Substitutions in an antibody Fv against the RNA polymerase beta' subunit

The target was the beta' subunit of DNA-directed RNA polymerase from Gammaproteobacteria, possibly a single domain of it: MASAIDHIDNNYLAGIEFEHDYTEETRGLREILNVMDELVDKVWYNRHQNLIYSINEGEIEIVPKGTERYGNHVIHKDILDSAIKSAERVEKRYEDVGPWSDFEWGMINGKLSALRWVLGDEWDMLDT

The starting antibody Fv, numbered sequentially along each chain, was: VH: EVQLQQSGPELVKPGASVKISCKASGYEFTYYHMHWVKQSHGKSLEWVGYTNPKNGKVGYNQKFKSKATLTLDNSSRTAYMELRSLTSEDSAVYYCVRQGSDQPTRYFDYWGQGTTLTVSS VL: DIKMTQSPSSMYASLGERVTITCKASQGITFYLSWFQQKPGKSPKTLIYRAKILADGVPSRFSGSGSGQDYSLTISSLEYEDMGIYYCLQNFLKPYTFGAGTKLELK

The predicted pose of the binder on its target:
């Protein structure tokens, strides 16, 4: 899973200065990126849960590796197996992996959206 | 209060068919899936399949696909399981069980009382 | 199909004892595991869903733990009414599959 953070200029925050009477500093970029990594992992994990839901509803069909069928109604078995292994890693890394209420989910997305904006993304960029 | 009331015990001959009913009350029938579970005496539980009253979808355990037919009557809030070409291996207690369709409620929360099927014991 | 290996198949325990029953799935099931209790002549009763969440009306002495492939049901202090057979179920991918059961008997 490639991080959206890879596209952010690490020196962006270092260039922000107020006039010389104000010396308050923001948190360091490394700390911001570490927090974003957790939020990104949680967003991905929730999407994984939605995938499992869709499979169980019959909206998405599991097909064998190499099957020449594509689109949002199928998932290949090898991709699903890889996702299951990734979900296990997320479960080991964090104590809170949900399920999240609508309020909790909104807070996760709000935090991620705000941090992405601070680091150069568009303000309205939400979990898609 | 939520209730799943199943039809009474059945004693049938091999080769016959039987239709077991599960009448739901106390909740909005279309908000929950209905599942069927077989329990053989002295053996573990087996999932037979499910029905979704909202959209009419049905899914089967492949093991039971040639044996069972799951249907619904939304107007009477009743789920049905028909078992055909009965043999002694079909003798069991059969349960209907409710499962929520939303992620937070996606678990078996209410079970019917069970229907005992005996095929020429 | 996902195989659920439940152990032990039966056990004896004393009142007040801590009891643990385990289920192992043949692949990761992402907390999609439920625990049921069945008393003689009765239908199953859901104790825990989503591996760790206590169903309504279930005493707090019951708890669930685990992740990935390995899950456990724990009764912190066994009571007389806890006698019966315990089953796990994975509802991760269809067909849903149950463990073989654990018969819990009081000494």
């Amino acid at each position: 899973m490639a991080s959206a953070i890879d596209h952010i200029d690490n020196n962006y925050l270092a260039g922000i200065e107020f006039e010389h009477d104000y010396t308050e500093e923001t948190r360091g970029l490394r700390e911001i990126l570490n927090v974003m990594d957790e939020l990104v992992d949680k967003v991905w994990y929730n999407r994984h849960q939605n995938l499992i839901y869709s499979i169980n509803e019959g909206e998405i069909e599991i097909v064998p590796k190499g099957t020449e069928r594509y689109g949002n109604h199928v998932i290949h078995k090898d991709i699903l197996d890889s996702a299951i292994k990734s979900a296990e890693r997320v479960e080991k890394r964090y104590e809170d992996v949900g399920p999240w209420s609508d309020f909790e989910w909104g807070m996760i997305n709000g935090k991620l959206s705000a941090l992405r904006w601070v680091l150069g993304d568009e303000w309205d960029m939400l979990d898609t | 209060e939520v209730q799943l009331q199943q039809s009474g015990p059945e004693l049938v001959k091999p080769g016959a068919s039987v239709k077991i009913s599960c009448k739901a009350s106390g909740y909005e029938f279309t908000y929950y899936h209905m599942h069927w579970v077989k329990q053989s005496h002295g053996k573990s539980l087996e999932w037979v399949g499910y029905t979704n009253p909202k959209n009419g979808k049905v899914g089967y355990n492949q093991k039971f696909k040639s044996k069972a037919t799951l249907t619904l009557d939304n107007s009477s809030r009743t789920a049905y399981m028909e078992l055909r070409s009965l043999t002694s291996e079909d003798s069991a207690v059969y349960y209907c069980v409710r499962q929520g369709s939303d992620q937070p409620t996606r678990y078996f929360d209410y079970w019917g009382q069970g229907t005992t099927l005996t095929v020429s014991s | 199909d996902i195989k659920m290996t439940q152990s032990p198949s039966s056990m004896y325990a004393s009142l007040g004892e801590r009891v643990t029953i385990t289920c192992k799935a043949s692949q990761g099931i992402t907390f999609y595991l439920s625990w049921f209790q069945q008393k003689p002549g009765k239908s199953p009763k859901t104790l825990i869903y989503r591996a760790k969440i206590l169903a309504d009306g279930v005493p707090s002495r019951f708890s669930g733990s685990g992740s990935g492939q390995d899950y456990s049901l724990t009764i912190s202090s066994l009571e007389y009414e806890d006698m019966g057979i315990y089953y796990c179920l994975q509802n991760f991918l269809k067909p849903y599959t149950f463990g073989a059961g654990t018969k819990l008997e009081l000494k």

All structures and outcomes were computed, with binding judged by a predicted score rather than by experiment.

The first variant had threonine in place of light-chain Tyr32 and isoleucine in place of light-chain Arg50. Both original residues hydrogen-bonded to target Gln49, and the tyrosine also lay against target Gln49 and Ile52. The pair was predicted to be harmful, leaving the starting design as the current lead. No reliable binding arrangement emerged, perhaps because the shorter side chains could not reach the glutamine.

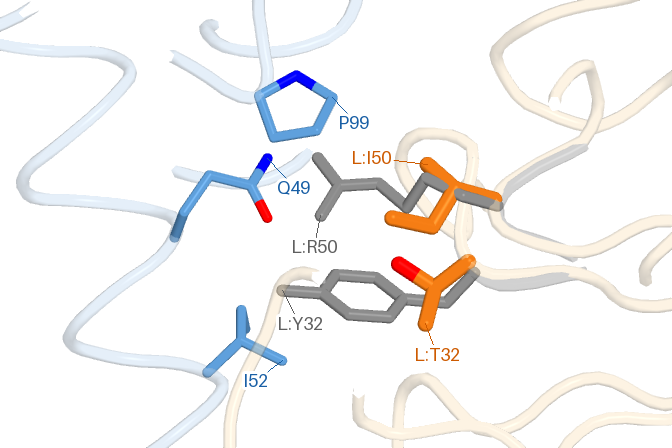
Light-chain Thr32 and Ile50 are overlaid on the earlier pose near target Gln49, Ile52 and Pro99, with old side chains gray, new ones orange and target residues blue. Only one of the repeated predictions is pictured each time, with dashes for its possible hydrogen bonds; the text counts only contacts that most of the models share.

Next came valine in place of heavy-chain Ser101, whose backbone hydrogen-bonded to target Tyr53, and glutamine in place of light-chain Lys94, which bonded to the backbone of target Asn56. This variant was inferior by the score. Its placement on the target was too uncertain to implicate either substitution.

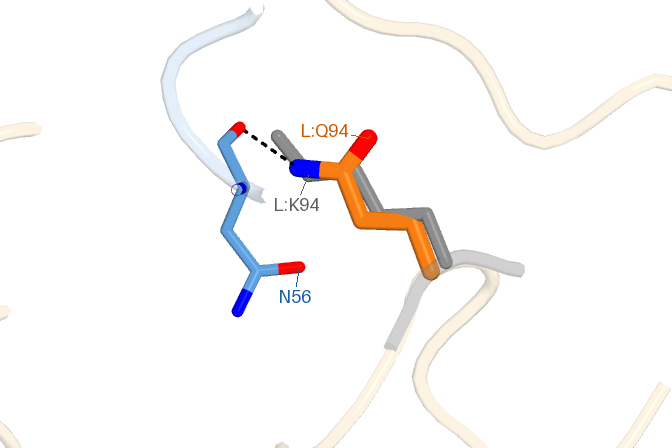
Glutamine in place of light-chain Lys94 is shown beside target Asn56.

A light-chain variant combined histidine in place of Tyr32, asparagine in place of Phe92 and isoleucine in place of Leu93. The tyrosine engaged target Gln49 and Ile52, and the leucine grazed the surface around target Ile55. The phenylalanine rested on target Ile52 and Ile84, with its backbone bonded to target Asn56. The combination was predicted to be harmful. Its contacts could not be assigned, although a small polar asparagine would plausibly cover the target's isoleucines poorly.

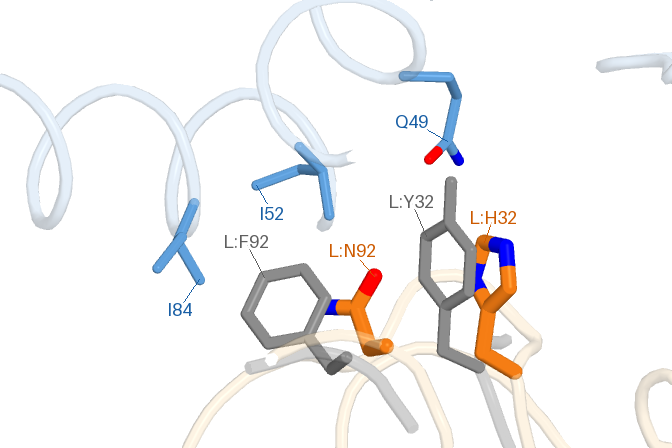
Light-chain Asn92 and His32 appear with target Gln49, Ile52 and Ile84.

Tryptophan in place of heavy-chain Gln103 was tested with arginine in place of light-chain Phe31 and histidine in place of light-chain Leu93. The glutamine had lain against target Tyr53 and the phenylalanine against target Glu91 and Val97, while the leucine skimmed target Ile55 and its neighbors. By the score, the result was inferior. Without a dependable model of the complex, the cause remained unresolved.

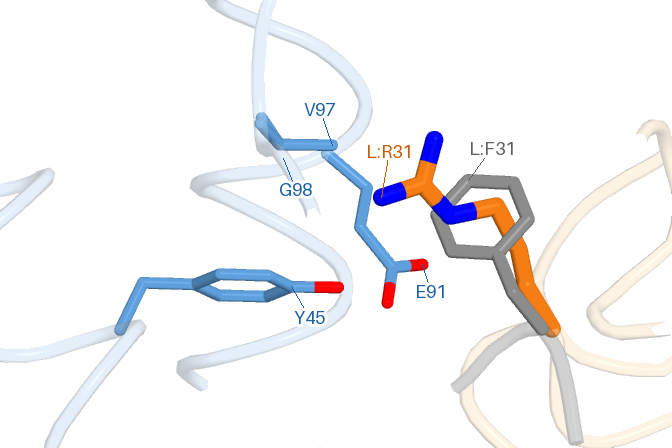
Light-chain Arg31 is overlaid on the earlier pose among target Tyr45, Glu91, Val97 and Gly98.

The following variant carried lysine in place of heavy-chain Asp102, which had no consistent target contact, and serine in place of light-chain Thr30, which leaned on target Tyr45. It was far superior by the score and became the current lead.

The serine hydrogen-bonded to target Glu91, whereas the new lysine only brushed target Tyr53. Heavy-chain Lys57 gained a bond to the backbone of target Glu57. Backbone bonds from heavy-chain Ser101 and light-chain Gly68 disappeared, as did packing between light-chain Tyr32 and target Ile52. Removing threonine's methyl group may have helped the hydroxyl reach the glutamate, and exchanging a negative charge for a positive one may have suited this acidic target. Neither effect was isolated.

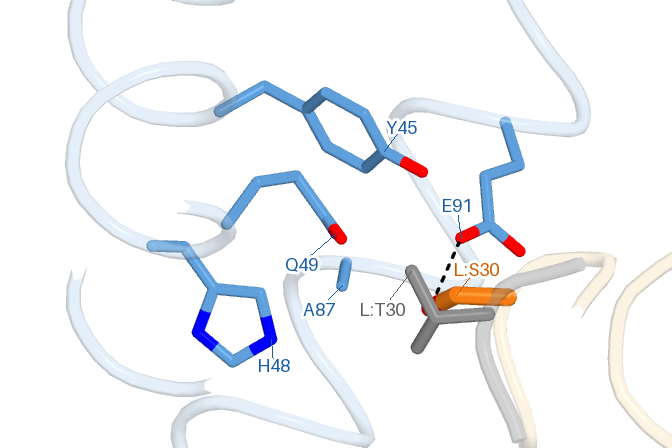
Serine in place of light-chain Thr30 is shown with target Tyr45, His48, Gln49, Ala87 and Glu91.

Threonine was then put back in place of light-chain Ser30, the partner of target Glu91, along with leucine in place of light-chain Phe92, which contacted target Ile52, Ile84 and Asn56. The predicted harm was large, and the variant could not be positioned reliably. Undoing the serine substitution and removing the aromatic ring could each have contributed.

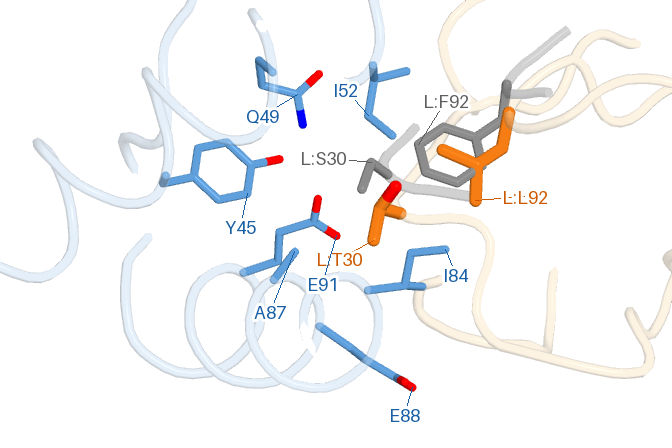
Light-chain Thr30 and Leu92 are drawn with target residues including Tyr45, Ile52, Ile84 and Glu91.

Another variant had isoleucine in place of heavy-chain Arg106, tyrosine in place of light-chain Gln27 and methionine in place of light-chain Tyr96. The arginine lay against target Tyr53 and formed a salt bridge with target Glu57. The glutamine had grazed target Lys77, Ile84 and Glu88, and the old tyrosine target Asn56. The set was inferior by the score.

Light-chain Tyr27 bonded to target Asp81 and covered target Ile84, but the other new residues made no lasting contact. Elsewhere, heavy-chain Lys57 gained a salt bridge to target Glu57, and light-chain Gln69 lost its bond to target Glu88. The lost arginine contacts may have outweighed the additions.

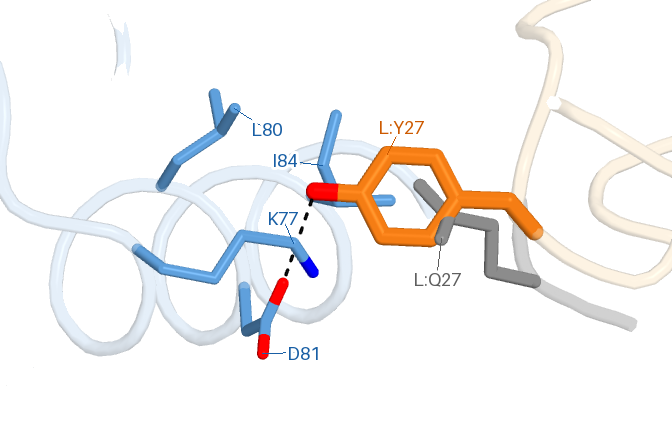
Light-chain Tyr27 is shown with target Lys77, Leu80, Asp81 and Ile84.

Lysine in place of heavy-chain Ser101 and arginine in place of heavy-chain Lys102 accompanied methionine in place of light-chain Leu93. The old residues made only glancing contacts, the heavy-chain pair around target Tyr53 and the leucine around target Ile55. This was predicted to be very harmful. Methionine settled against target Ile55 and Leu80, the new basic residues found no firm partner, and light-chain Gln69 lost its bond to target Glu88. These modest changes did not explain so large a decline.

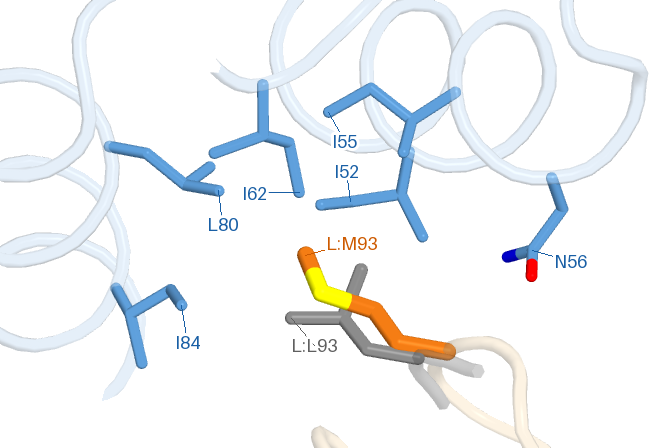
Light-chain Met93 appears among target Ile52, Ile55, Asn56, Ile62, Leu80 and Ile84.

The light chain next received valine in place of Ser30 and tryptophan in place of Tyr32, residues that hydrogen-bonded to target Glu91 and Gln49, respectively. The variant was far inferior by the score. Valine nestled against target Tyr45, Ala87 and Glu91, but tryptophan scarcely met the glutamine, and both bonds were gone. Heavy-chain Arg106 also lost its packing and salt bridge. Added nonpolar bulk apparently could not replace the polar contacts and may have shifted the antibody.

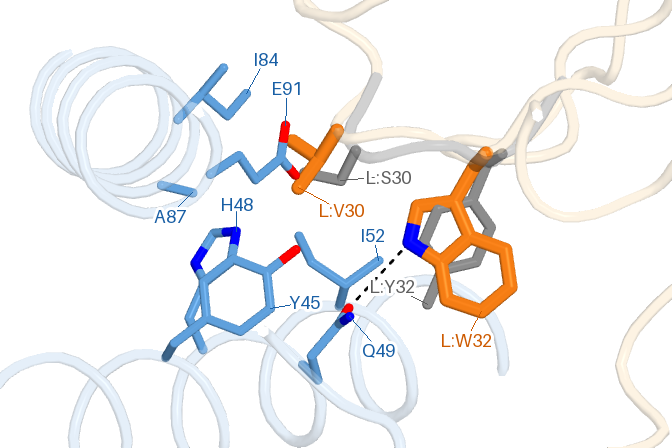
Light-chain Val30 and Trp32 are shown with target residues including Tyr45, Gln49, Ala87 and Glu91.

Valine in place of light-chain Ile29, which had no regular target partner, was paired with leucine in place of light-chain Phe92, which covered target Ile52 and Ile84. Together they were predicted to be strongly harmful. No trustworthy complex was obtained, so altered support for the loop and reduced hydrophobic coverage remained only possible explanations.

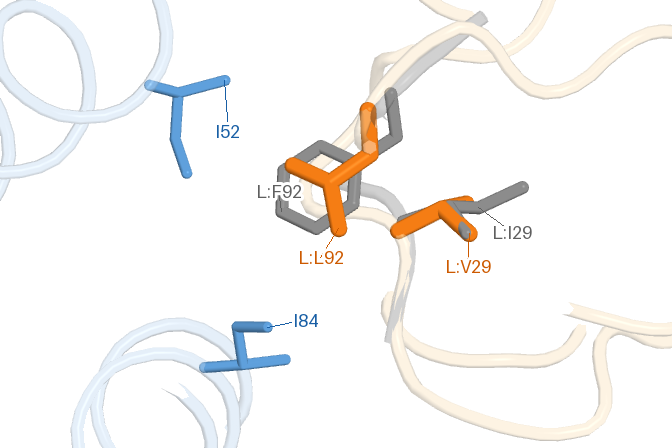
Light-chain Leu92 and Val29 are drawn with target Ile52 and Ile84.

A further light-chain variant had aspartate in place of Ser30, which bonded to target Glu91, and lysine in place of Arg50, which in the current lead only skimmed target Pro99. By the score it was markedly inferior. Aspartate hydrogen-bonded to target His48 and Gln49 but sat close to the negatively charged target Glu91, while lysine stayed as peripheral as arginine had been. Repulsion between the carboxylates was a likely cost despite the added bonds.

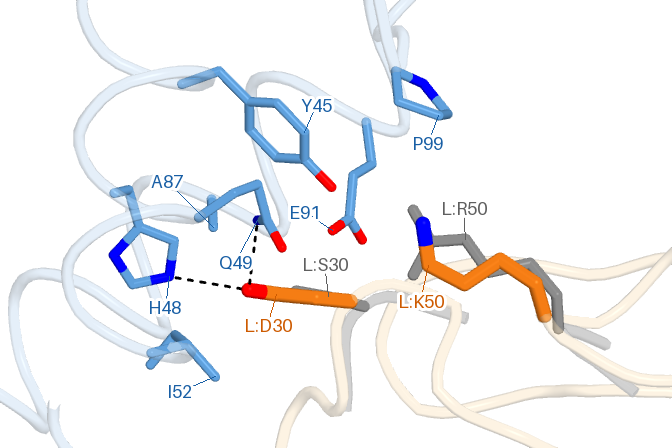
Light-chain Asp30 and Lys50 appear with target residues including His48, Gln49, Glu91 and Pro99.

Glycine in place of light-chain Phe92 was combined with valine in place of light-chain Leu93. The phenylalanine sat on target Ile52 and Ile84, and the leucine lightly touched the same hydrophobic patch. Substantial harm was predicted, and the antibody's position became uncertain. Removing one side chain and shortening its neighbor probably left too little nonpolar surface to bury the patch.

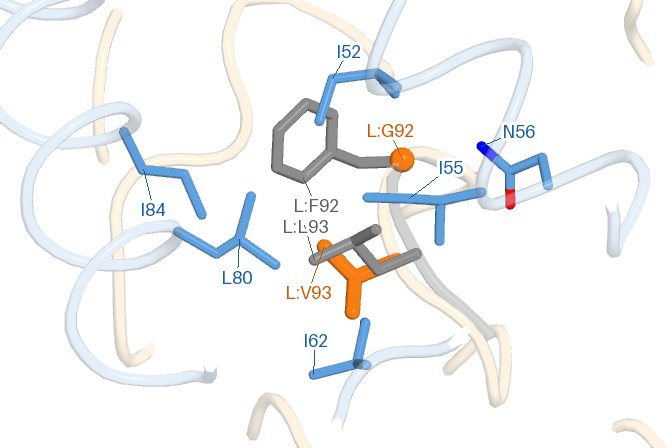
Light-chain Gly92 and Val93 are overlaid on the earlier pose near target Ile52, Ile55, Asn56, Ile62, Leu80 and Ile84.

Leucine was then introduced in place of both heavy-chain Arg106, which engaged target Tyr53 and Glu57, and light-chain Phe92, which engaged target Ile52, Ile84 and Asn56. The outcome was inferior by the score. Light-chain Leu92 kept the phenylalanine's contacts, so a ring was not required to make them. Heavy-chain Leu106 rested on target Tyr53 and Asn56, but target Glu57 lost both the salt bridge and its bond from heavy-chain Lys57. Reduced polar contact there may have outweighed new heavy-chain contacts with the target tyrosine.

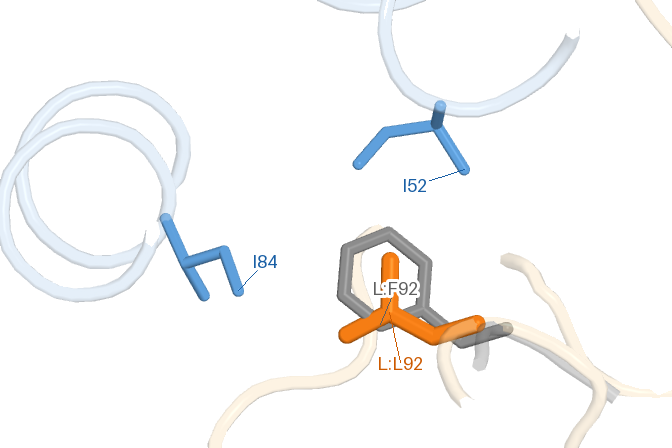
Leucine in place of light-chain Phe92 is shown with target Ile52 and Ile84.

The next variant had aspartate in place of heavy-chain Tyr31, arginine in place of heavy-chain Lys57 and glutamine in place of light-chain Lys94. The tyrosine made no persistent contact, while the lysines bonded to the backbones of target Glu57 and Asn56, respectively. The set was predicted to be helpful, and all three substitutions entered the current lead.

Arginine kept the bond to target Glu57 and also packed against it. Glutamine kept the bond to target Asn56 and added another through its own backbone, while aspartate stayed unengaged. A closer fit at this end of the target helix probably helped, although no substitution could be credited alone. The bond from light-chain Gln69 to target Glu88 was lost here too, suggesting that it was dispensable.

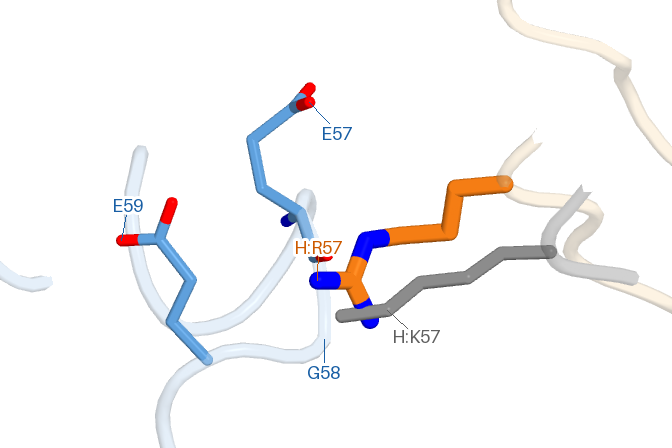
Heavy-chain Arg57 is drawn beside target Glu57, Gly58 and Glu59.

On this background, the light chain received lysine in place of Tyr32, valine in place of Phe92 and lysine in place of Gln94. The tyrosine bonded to target Gln49 and the other two to target Asn56, with the phenylalanine also covering target Ile52 and Ile84. The variant proved far inferior by the score. The hydrogen bonds survived, and light-chain Lys94 formed a salt bridge with target Glu57 as heavy-chain Arg106 lost its own. Valine no longer packed against the isoleucines, making lost hydrophobic contact a plausible cause.

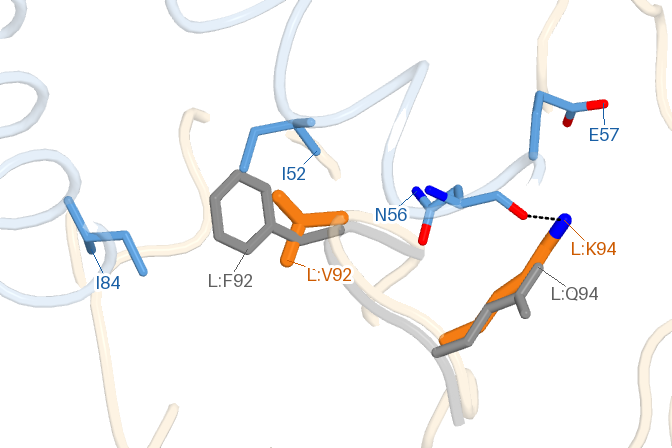
Light-chain Val92 and Lys94 appear with target Ile52, Asn56, Glu57 and Ile84.

A heavy-chain variant carried asparagine in place of Tyr50, which grazed target Asn56 and Glu57, and glycine in place of Pro104, which had no stable contact. It was superior by the score and became the current lead. Asparagine made no steady contact, and glycine only brushed target Pro99. However, heavy-chain His33 now bonded to and lay against target Glu57, and light-chain Leu93 settled on target Ile55, although heavy-chain Arg106 lost its salt bridge. The benefit was probably indirect, through extra room near the histidine or a more flexible loop.

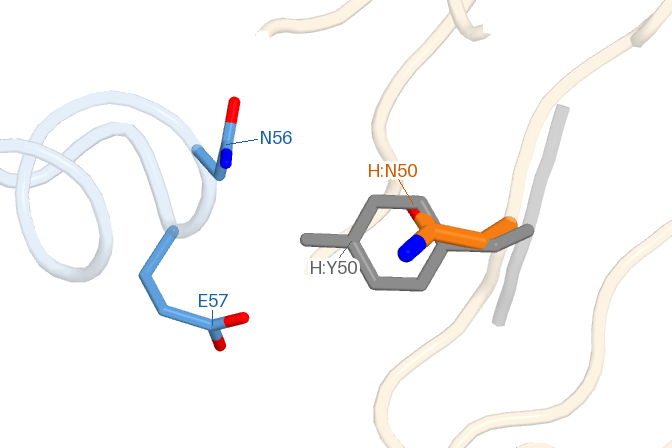
Asparagine in place of heavy-chain Tyr50 is shown with target Asn56 and Glu57.

Proline in place of heavy-chain Gln103, which skimmed target Pro99, was tested with leucine in place of heavy-chain Arg106, which rested on target Tyr53. The pair was predicted to be harmful. Both new residues met that tyrosine, proline only faintly, and the backbone of heavy-chain Ser101 bonded to it again. Packing by heavy-chain His33 and light-chain Arg50 and Leu93 was lost, suggesting that the altered loop disturbed the wider fit.

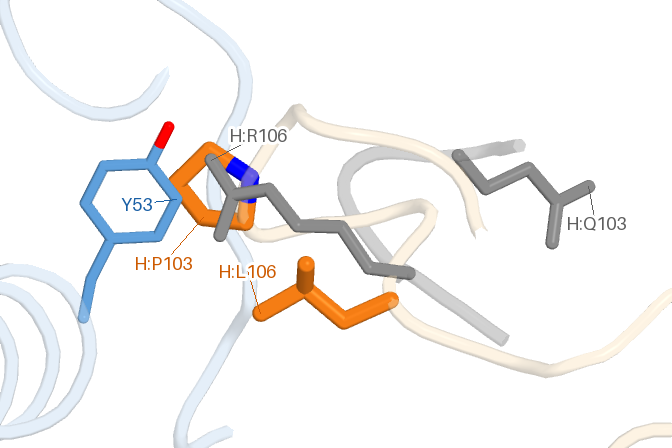
Heavy-chain Leu106 and Pro103 are drawn with target Tyr53.

The best design overall carried heavy-chain Asp31, Asn50, Arg57, Lys102 and Gly104 with light-chain Ser30 and Gln94. It was far superior to the start by the score, and its interface was modelled with confidence.

Its sequence was: VH: EVQLQQSGPELVKPGASVKISCKASGYEFTDYHMHWVKQSHGKSLEWVGNTNPKNGRVGYNQKFKSKATLTLDNSSRTAYMELRSLTSEDSAVYYCVRQGSKQGTRYFDYWGQGTTLTVSS VL: DIKMTQSPSSMYASLGERVTITCKASQGISFYLSWFQQKPGKSPKTLIYRAKILADGVPSRFSGSGSGQDYSLTISSLEYEDMGIYYCLQNFLQPYTFGAGTKLELK

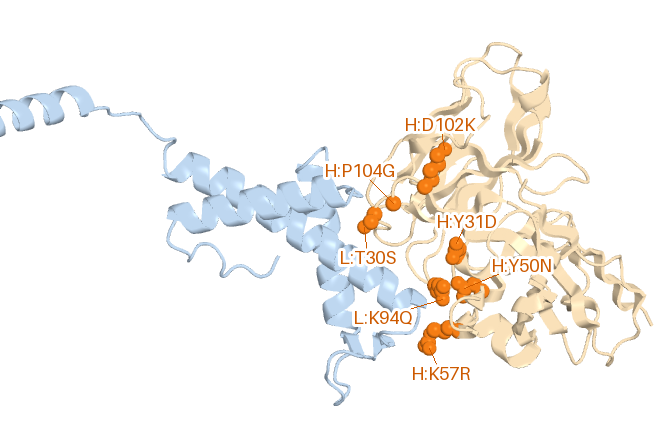
The whole final complex is shown with the target pale blue, the binder pale orange and side chains that differ from the start as orange spheres.

Taken together, the predictions favored a large hydrophobic side chain at light-chain position 92, preferably phenylalanine, over target Ile52 and Ile84, with light-chain Leu93 extending coverage to target Ile55. Around this patch they favored neutral hydrogen-bonding residues in the light chain: a small Ser30 for target Glu91, Tyr32 for target Gln49 and Gln94 for target Asn56. Light-chain Phe31 and Arg50 added packing against target Glu91 and Pro99, respectively. In the heavy chain, the preferred arrangement set His33 and Arg57 against target Glu57 and Arg106 against target Tyr53, with no salt bridge required.

The predictions disfavored variants with smaller residues at light-chain position 92, acidic or beta-branched residues at light-chain position 30, replacements for light-chain Tyr32, or aliphatic residues at heavy-chain position 106. Because substitutions were always tested in groups, these preferences remained inferences. In general, the favored designs kept the hydrophobic patch covered while refining the polar contacts around it.